A phenylalanine on a beta strand, with a tyrosine close by, marks this site on an HTH LytTR-type domain-containing protein from Bacteroidota. The binder is a helical miniprotein of 83 residues.

Target sequence: MNNNCPSHLSIGRKYFYFSQDIMYFEGSINYTFVHLQTGRKDIMAQTIGRVATKTDEGFVRISRKHLVNRQYIRVVHRDYVELLDKSILPIARRRRGNL

Starting binder: GNMSETKLMHMYIRIFLKVKKEFAKEEGLEEFFRGQDEAIAALIQELIDYFEKNPKEASRKNMRKKAREMIKEFVKEKKKAQQ

Predicted complex (target, then binder):
């Protein structure tokens, strides 16, 4: 079946994104940064744990701070992932199995 | 991101929240800010956007000053809307 409509994420009442636009989420205390493929970083008043509950298997939790779009992972290494933009994000030991 | 970019992003949150806390205590507005998490996130976004557009102004002193201006304006507009 064709997938002509972009997938989207609705996070709380205020935040709407197309999944393909998001490289990864990064948690900071009570806030989450959305790292967009354009290089823009949006801030949300949501914890990364709450954000994770709103995503599907297209996103993988690799640490307490990082929830990563699988589409943007270039290479998975033992202790980190490298993204298409060359970003390096560490993998928590207990979360290696998620990949 | 890289480690320095991540450190900078966390610094904006810390600076803004510290300035907000100081302002709220000075003005007796701690209860006013309760439940304003989305508005605060929007203000932090604005702070980040401002210094990304004005990198020559980026210093801890200027970030605190800008944050305080934004907080004052936020309170002013909210109180005006309650009238």
């Amino acid at each position: 079946m064709n997938n002509n409509c972009p997938s989207h994420l609705s996070i709380g009442r205020k935040y709407f994104y197309f999944s393909q636009d998001i490289m990864y989420f990064e948690g900071s205390i009570n806030y989450t940064f959305v790292h967009l493929q354009t290089g823009r970083k949006d801030i949300m008043a949501q914890t990364i744990g709450r954000v994770a509950t709103k995503t599907d298997e297209g996103f993988v939790r690799i640490s307490r701070k990082h929830l990563v779009n699988r589409q943007y992972i270039r290479v998975v290494h033992r202790d980190y992932v490298e993204l298409l933009d060359k970003s390096i994000l560490p993998i928590a030991r207990r979360r290696r199995g998620n990949l | 991101g890289n480690m320095s970019e991540t450190k900078l992003m966390h610094m904006y949150i810390r600076i803004f929240l510290k300035v907000k806390k100081e302002f709220a205590k000075e003005e007796g507005l701690e209860e006013f800010f309760r439940g304003q998490d989305e508005a605060i996130a929007a203000l932090i976004q604005e702070l980040i956007d401002y210094f990304e557009k004005n990198p020559k102004e980026a210093s801890r002193k200027n970030m605190r000053k800008k944050a305080r201006e934004m907080i004052k304006e936020f309170v002013k507009e909210k109180k005006k809307a309650q009238q």

All structures and binding effects here, however believable, are computed rather than measured.

The phenylalanine is the target's Phe33, and the tyrosine its Tyr31. The binder faces them with helices 1 and 3. Each variant is made by editing the best binder so far, called the template, and is compared with it.

## Variant 1: positions 9 and 13

Q: What do Met9 to Glu and Ile13 to Gly do in helix 1?

A: The variant is predicted to bind far worse, with no reliable pose. In the template, both residues pack on target Phe33, while Met9 also reaches target Lys41, and Ile13 target Tyr31 and Ile43. A charge and a missing side chain probably leave this hydrophobic patch poorly covered.

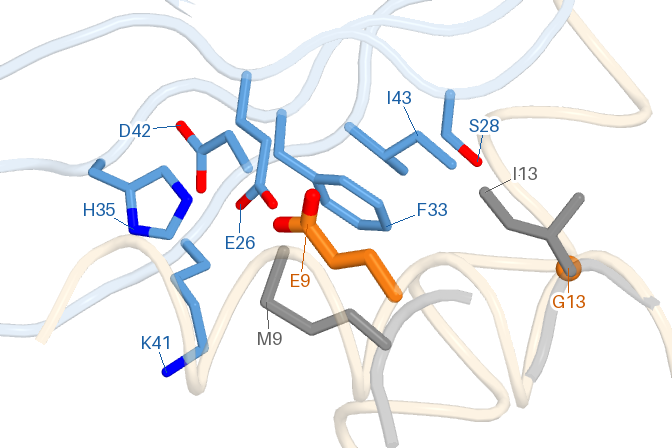
Met9 to Glu and Ile13 to Gly, overlaid on the earlier pose near target Phe33, Lys41 and Ile43, with old side chains gray, new ones orange and target residues blue. Only one of the repeated predictions is pictured each time, with dashes for its possible hydrogen bonds; a bond that most other predictions lack is treated as absent in the text.

## Variant 2: positions 37 and 45

Q: How do Asp37 to Tyr and Gln45 to Glu fare in helix 3?

A: They bring a large predicted loss, and the binder cannot be placed with confidence. Asp37 only grazes target Tyr31 and Ala45, but Gln45 packs on target Ile43 and hydrogen-bonds to the target backbone at Lys41 and Ile43. Glutamate lacks the amide's hydrogen-bond donor and adds a charge, though either edit could be responsible.

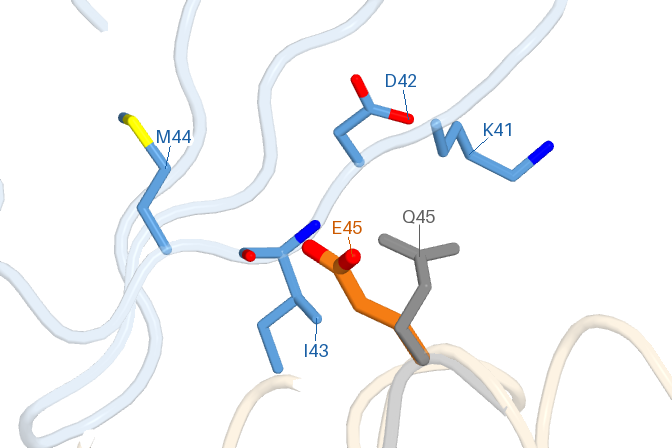
Gln45 to Glu, overlaid on the earlier pose beside target Lys41, Asp42 and Ile43.

## Variant 3: positions 17 and 38

Q: What follows from Leu17 to Phe with Glu38 to Lys?

A: The pair is strongly disfavored by the calculation, which settles on no dependable pose. Leu17 lightly touches target Tyr31, and Glu38 lies against target Lys14. The new lysine may be repelled there, or the ring may crowd the tyrosine.

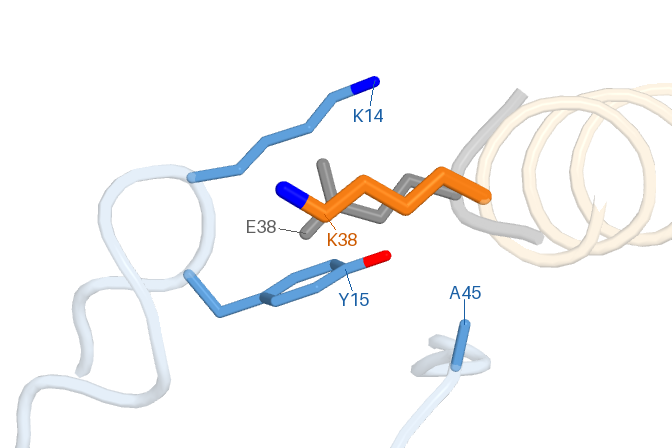
Glu38 to Lys, with target Lys14, Tyr15 and Ala45.

## Variant 4: positions 37 and 45

Q: What about Asp37 to Ser with Gln45 to Asp?

A: Predicted binding is greatly reduced, and the pose is uncertain. Aspartate is shorter than Gln45 and cannot donate a hydrogen bond to the target backbone. Its charge may also sit badly near target Asp42, but the serine's share is unknown.

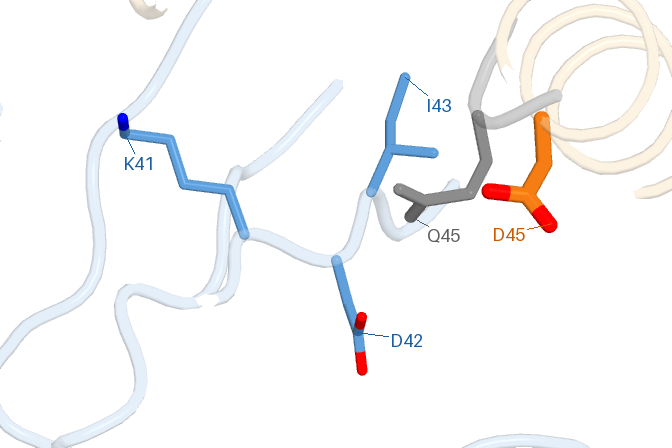
Gln45 to Asp, with target Lys41, Asp42 and Ile43.

## Variant 5: positions 17 and 45

Q: How does the binder take Leu17 to Trp and Gln45 to Arg?

A: Together they are predicted to be highly deleterious, and no trustworthy pose emerges. Tryptophan adds bulk near target Tyr31, while arginine brings a positive charge toward target Ile43 and Lys41. Position 45 may dislike either charge, although each charged replacement comes with another edit.

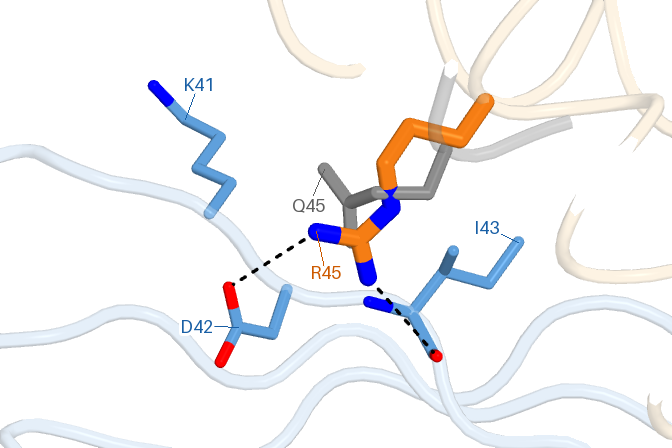
Gln45 to Arg, with target Lys41, Asp42 and Ile43.

## Variant 6: positions 9 and 37

Q: What is the effect of Met9 to Tyr and Asp37 to Trp?

A: The result is a large predicted loss, without a credible pose. A rigid ring may not fit where flexible Met9 lies on target Phe33 and Lys41. Alternatively, the binder may depend on Asp37 more than its faint contacts suggest.

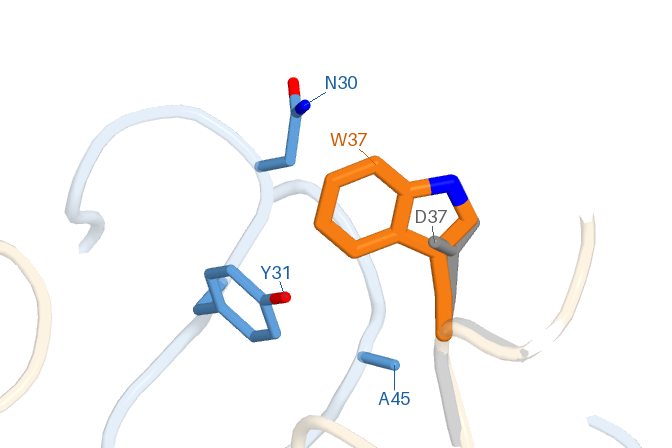
Asp37 to Trp, overlaid on the earlier pose near target Asn30, Tyr31 and Ala45.

## Variant 7: positions 9 and 40

Q: What comes of Met9 to Ala and Ile40 to Thr?

A: The pair is predicted to be about neutral, so the template stays. Ala9 still packs on target Phe33, and Thr40 skims target Tyr31 as Ile40 does. Binder residues 5 and 9 stop packing on target Lys41, but a new salt bridge from binder Asp49 to target Arg40 may compensate.

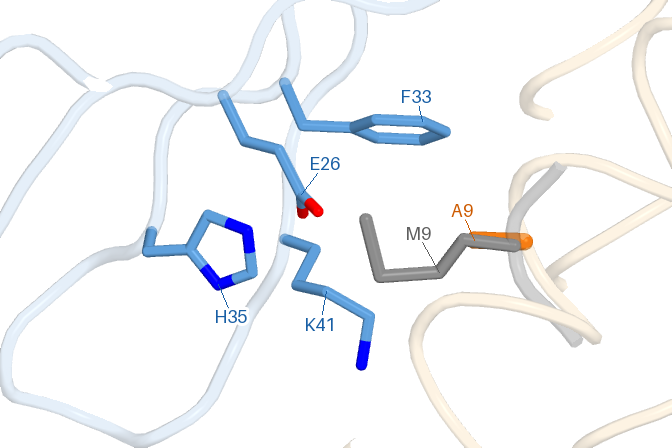
Met9 to Ala, with target Glu26, Phe33, His35 and Lys41.

## Variant 8: positions 6 and 13

Q: Where do Thr6 to Ser and Ile13 to Leu lead?

A: This variant is predicted to bind better and becomes the template. Ser6 keeps the hydrogen bond to target Glu26 without threonine's packing, and binder His10 now bonds to and packs on that glutamate too.

Leu13 retains target Tyr31 and Phe33 but trades target Ile43 for Ser28 and Ile29. Leucine branches farther from the backbone than isoleucine, which may suit this surface, though neither edit is tested alone.

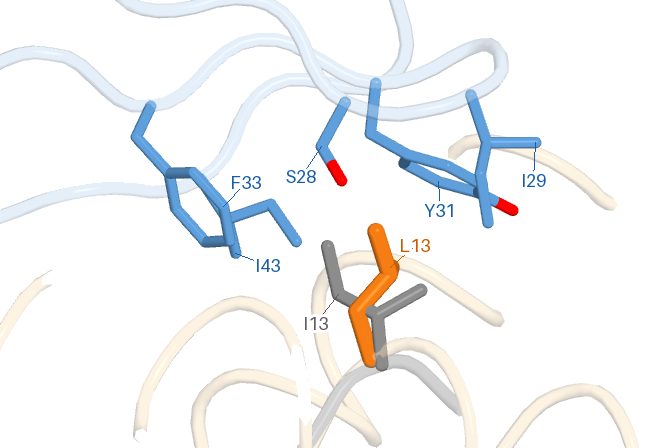
Ile13 to Leu, among target Ser28, Ile29, Tyr31, Phe33 and Ile43.

## Variant 9: position 45

Q: What does Gln45 to Leu do by itself?

A: It gives a predicted gain and is carried forward. Glutamine's packing and backbone hydrogen bond at target Ile43 give way to leucine packing on target Asp42. Binder Ala41 shifts from target Ala45 to Ile43, binder Ile48 reaches target Phe33, and Met9 meets target His35, while Leu13 leaves target Ser28.

The hydrogen bond thus appears dispensable when an uncharged, hydrophobic replacement lets helix 3 settle against the strands.

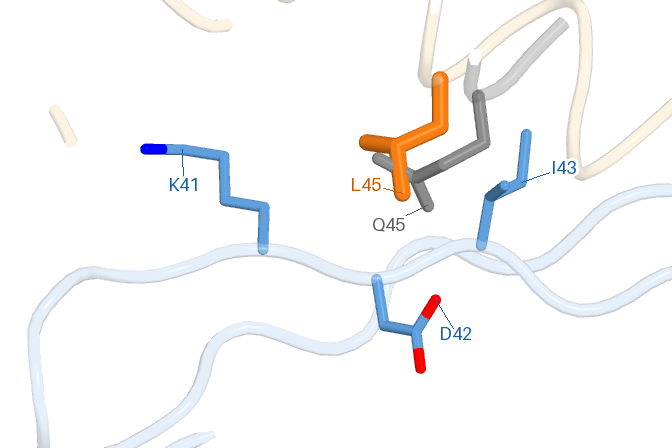
Gln45 to Leu, with target Lys41, Asp42 and Ile43.

## Variant 10: positions 41 and 45

Q: How do Ala41 to Gly and Leu45 to Phe compare with the template?

A: Predicted binding is reduced. Phe45 spreads across target Lys41, Asp42 and Ile43, and contacts appear elsewhere, including a hydrogen bond from the backbone of binder Asp37 to target Tyr31. Yet Gly41 hardly reaches target Tyr31 and Ile43, where alanine packs. The missing methyl group, or glycine's tendency to loosen helices, may outweigh the additions.

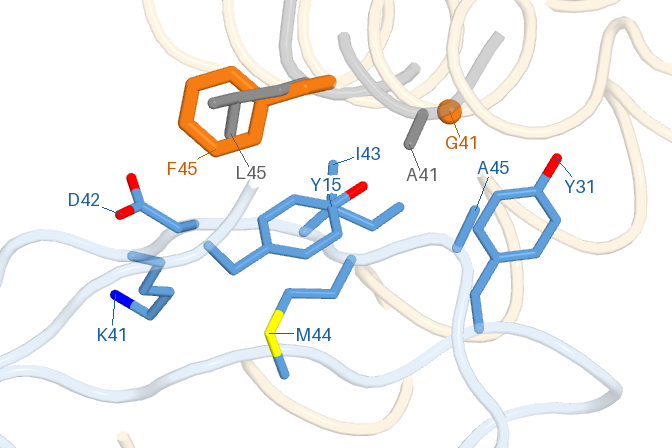
Leu45 to Phe and Ala41 to Gly, with target Tyr31, Lys41, Asp42 and Ile43.

## Variant 11: positions 12 and 49

Q: What happens with Tyr12 to Arg and Asp49 to Glu?

A: The edits are predicted to be beneficial, and both join the template. Neither position holds a lasting contact with the target, before or after. Binder Met9 gains packing on target Glu26, and Leu13 returns to target Ser28. The effect is presumably indirect, as the edited residues' own contacts do not explain it.

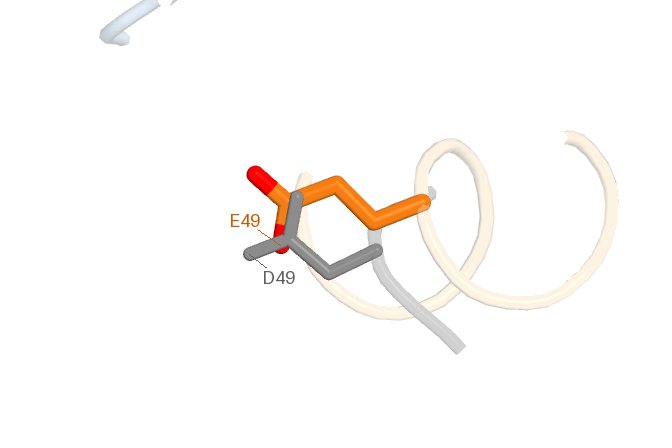
Asp49 to Glu, with no target residue near enough to be drawn.

## Variant 12: positions 5 and 37

Q: What is the outcome of Glu5 to Lys with Asp37 to Glu?

A: The calculation strongly disfavors them. Glu5 forms a salt bridge with target Lys41, whereas Lys5 finds no stable partner, and binder Glu52 loses its bridge to that lysine as well. Glu37 drops aspartate's faint contacts, and helix 1 loses packing on target Glu26 and Ser28. Charge repulsion is a plausible cause, although every variant replacing Asp37 also fares badly.

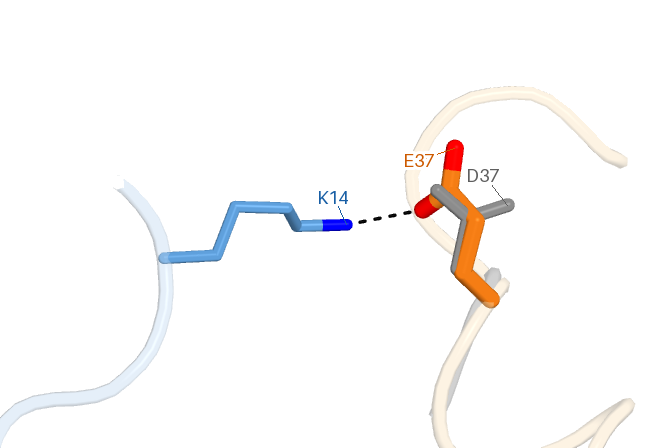
Asp37 to Glu near target Lys14, with the old binder overlaid on the new pose.

## Variant 13: positions 13 and 38

Q: What results from Leu13 to Ile and Glu38 to Val?

A: The binder is predicted to bind far worse. Ile13 keeps only target Phe33, giving up leucine's contacts with target Ser28, Ile29 and Tyr31. Val38 packs on target Lys14, which Glu38 now merely brushes. The shrunken footprint fits a preference for leucine at 13, but valine, a poor helix former, may contribute.

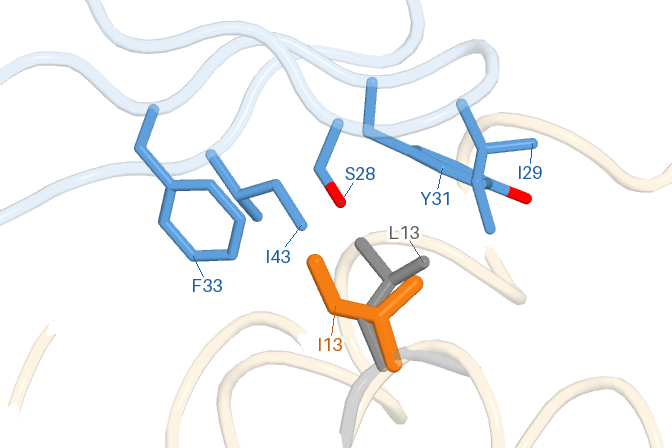
Leu13 to Ile, among target Ser28, Ile29, Tyr31, Phe33 and Ile43.

## Variant 14: position 42

Q: What does Ala42 to Phe change?

A: Predicted binding is essentially unchanged, and the edit is not kept. Both side chains make only glancing contact with target Ile43, so the ring probably points away from the interface.

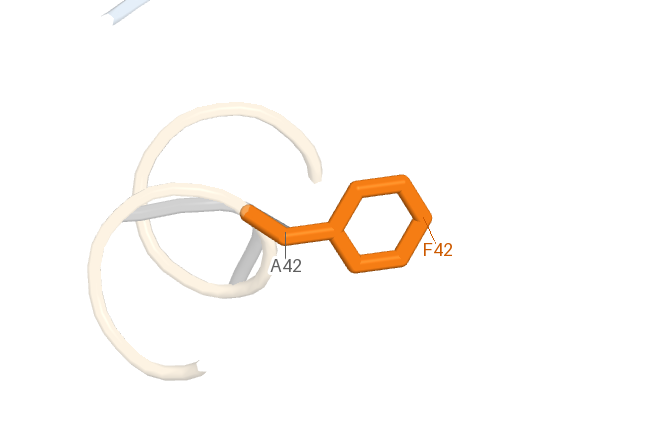
Ala42 to Phe, with no target residue within drawing range.

## Variant 15: positions 9 and 44

Q: How do Met9 to Leu and Ile44 to Trp perform?

A: A large predicted loss follows. Leu9 keeps target Phe33 and Lys41 but loses Glu26, while Trp44 keeps target Ile43 and swaps Tyr31 for Phe33. Binder Leu13 slides from target Ser28 and Ile29 to Ile43, which binder Ala41 leaves. The bulky tryptophan may be displacing its neighbors, though its effect is not isolated.

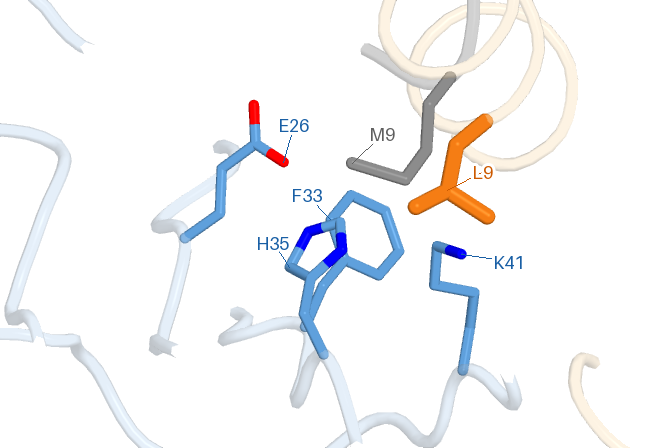
Met9 to Leu, with target Glu26, Phe33, His35 and Lys41.

## Variant 16: positions 38 and 41

Q: What do Glu38 to Ile and Ala41 to Ile bring?

A: They are predicted to be severely deleterious, leaving the pose unresolved. Ala41 fits against target Tyr31 and Ile43, where isoleucine may lack room. Ile38 also removes a polar group near target Lys14, so the cause remains open.

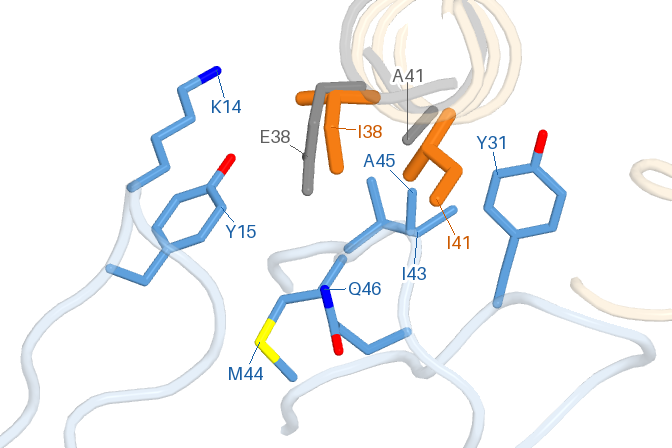
Ala41 to Ile and Glu38 to Ile, overlaid on the earlier pose near target Lys14, Tyr31, Ile43 and Ala45.

## Variant 17: positions 38 and 42

Q: What is the effect of Glu38 to Gln with Ala42 to Ile?

A: The pair is predicted to be roughly neutral, and the template stands. Gln38 packs on target Lys14, while Ile42, like alanine, scarcely meets target Ile43. A negative charge at 38 therefore seems unnecessary.

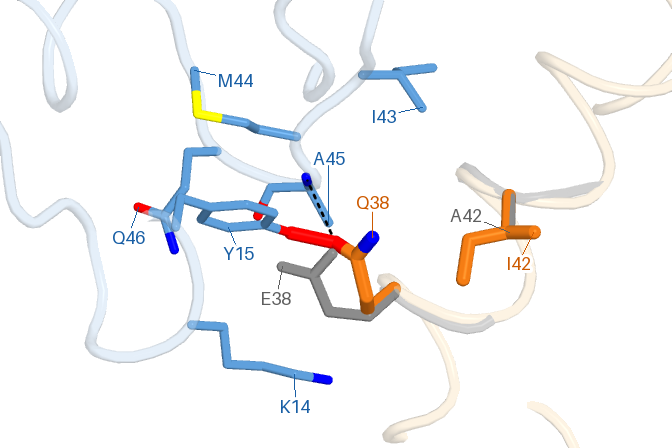
Glu38 to Gln and Ala42 to Ile, with target Lys14, Tyr15, Ile43 and Ala45.

## The final design

Variant 11 is the best overall, carrying Thr6 to Ser, Tyr12 to Arg, Ile13 to Leu, Gln45 to Leu and Asp49 to Glu. It is predicted to bind far better than the starting binder, with a confidently modelled interface.

Final binder: GNMSESKLMHMRLRIFLKVKKEFAKEEGLEEFFRGQDEAIAALILELIEYFEKNPKEASRKNMRKKAREMIKEFVKEKKKAQQ

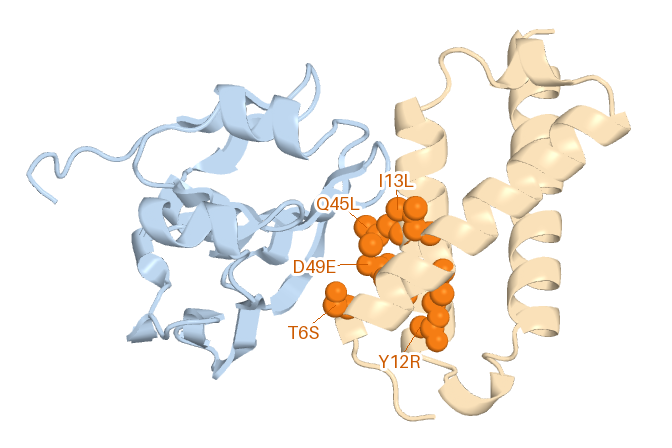
The final complex, with the target pale blue, the binder pale orange and side chains that differ from the start as orange spheres.

## What this target wants

The predictions favor closely fitted hydrophobic side chains over target Tyr31, Phe33 and Ile43. Binder Met9 and Leu13 supply these from helix 1, with Leu17 on target Tyr31 and Arg14 on target Ile29 at the edge. Helix 3 adds a small Ala41 and the aliphatic Ile44, Leu45 and Ile48. Leu45, which finally rests on target Ile43, is the only predicted gain traced to a single edit.

Around this core, the favored design offers hydrogen bonds from Ser6 to target Glu26 and from His10 to target Glu26 and Ser28. The acidic binder residues Glu5 and Glu52 pair with target Lys41. Binder position 42 tolerates larger side chains, 38 accepts glutamine, and 9 accepts alanine in the one pairing tried.

The predictions argue against charge at binder positions 9 and 45, lysine at 5 or 38, glycine or isoleucine at 13 or 41, and large rings at 9, 17 or 44. They also discourage valine or isoleucine at 38 and replacing Asp37. All these warnings come from paired edits, so each remains tentative.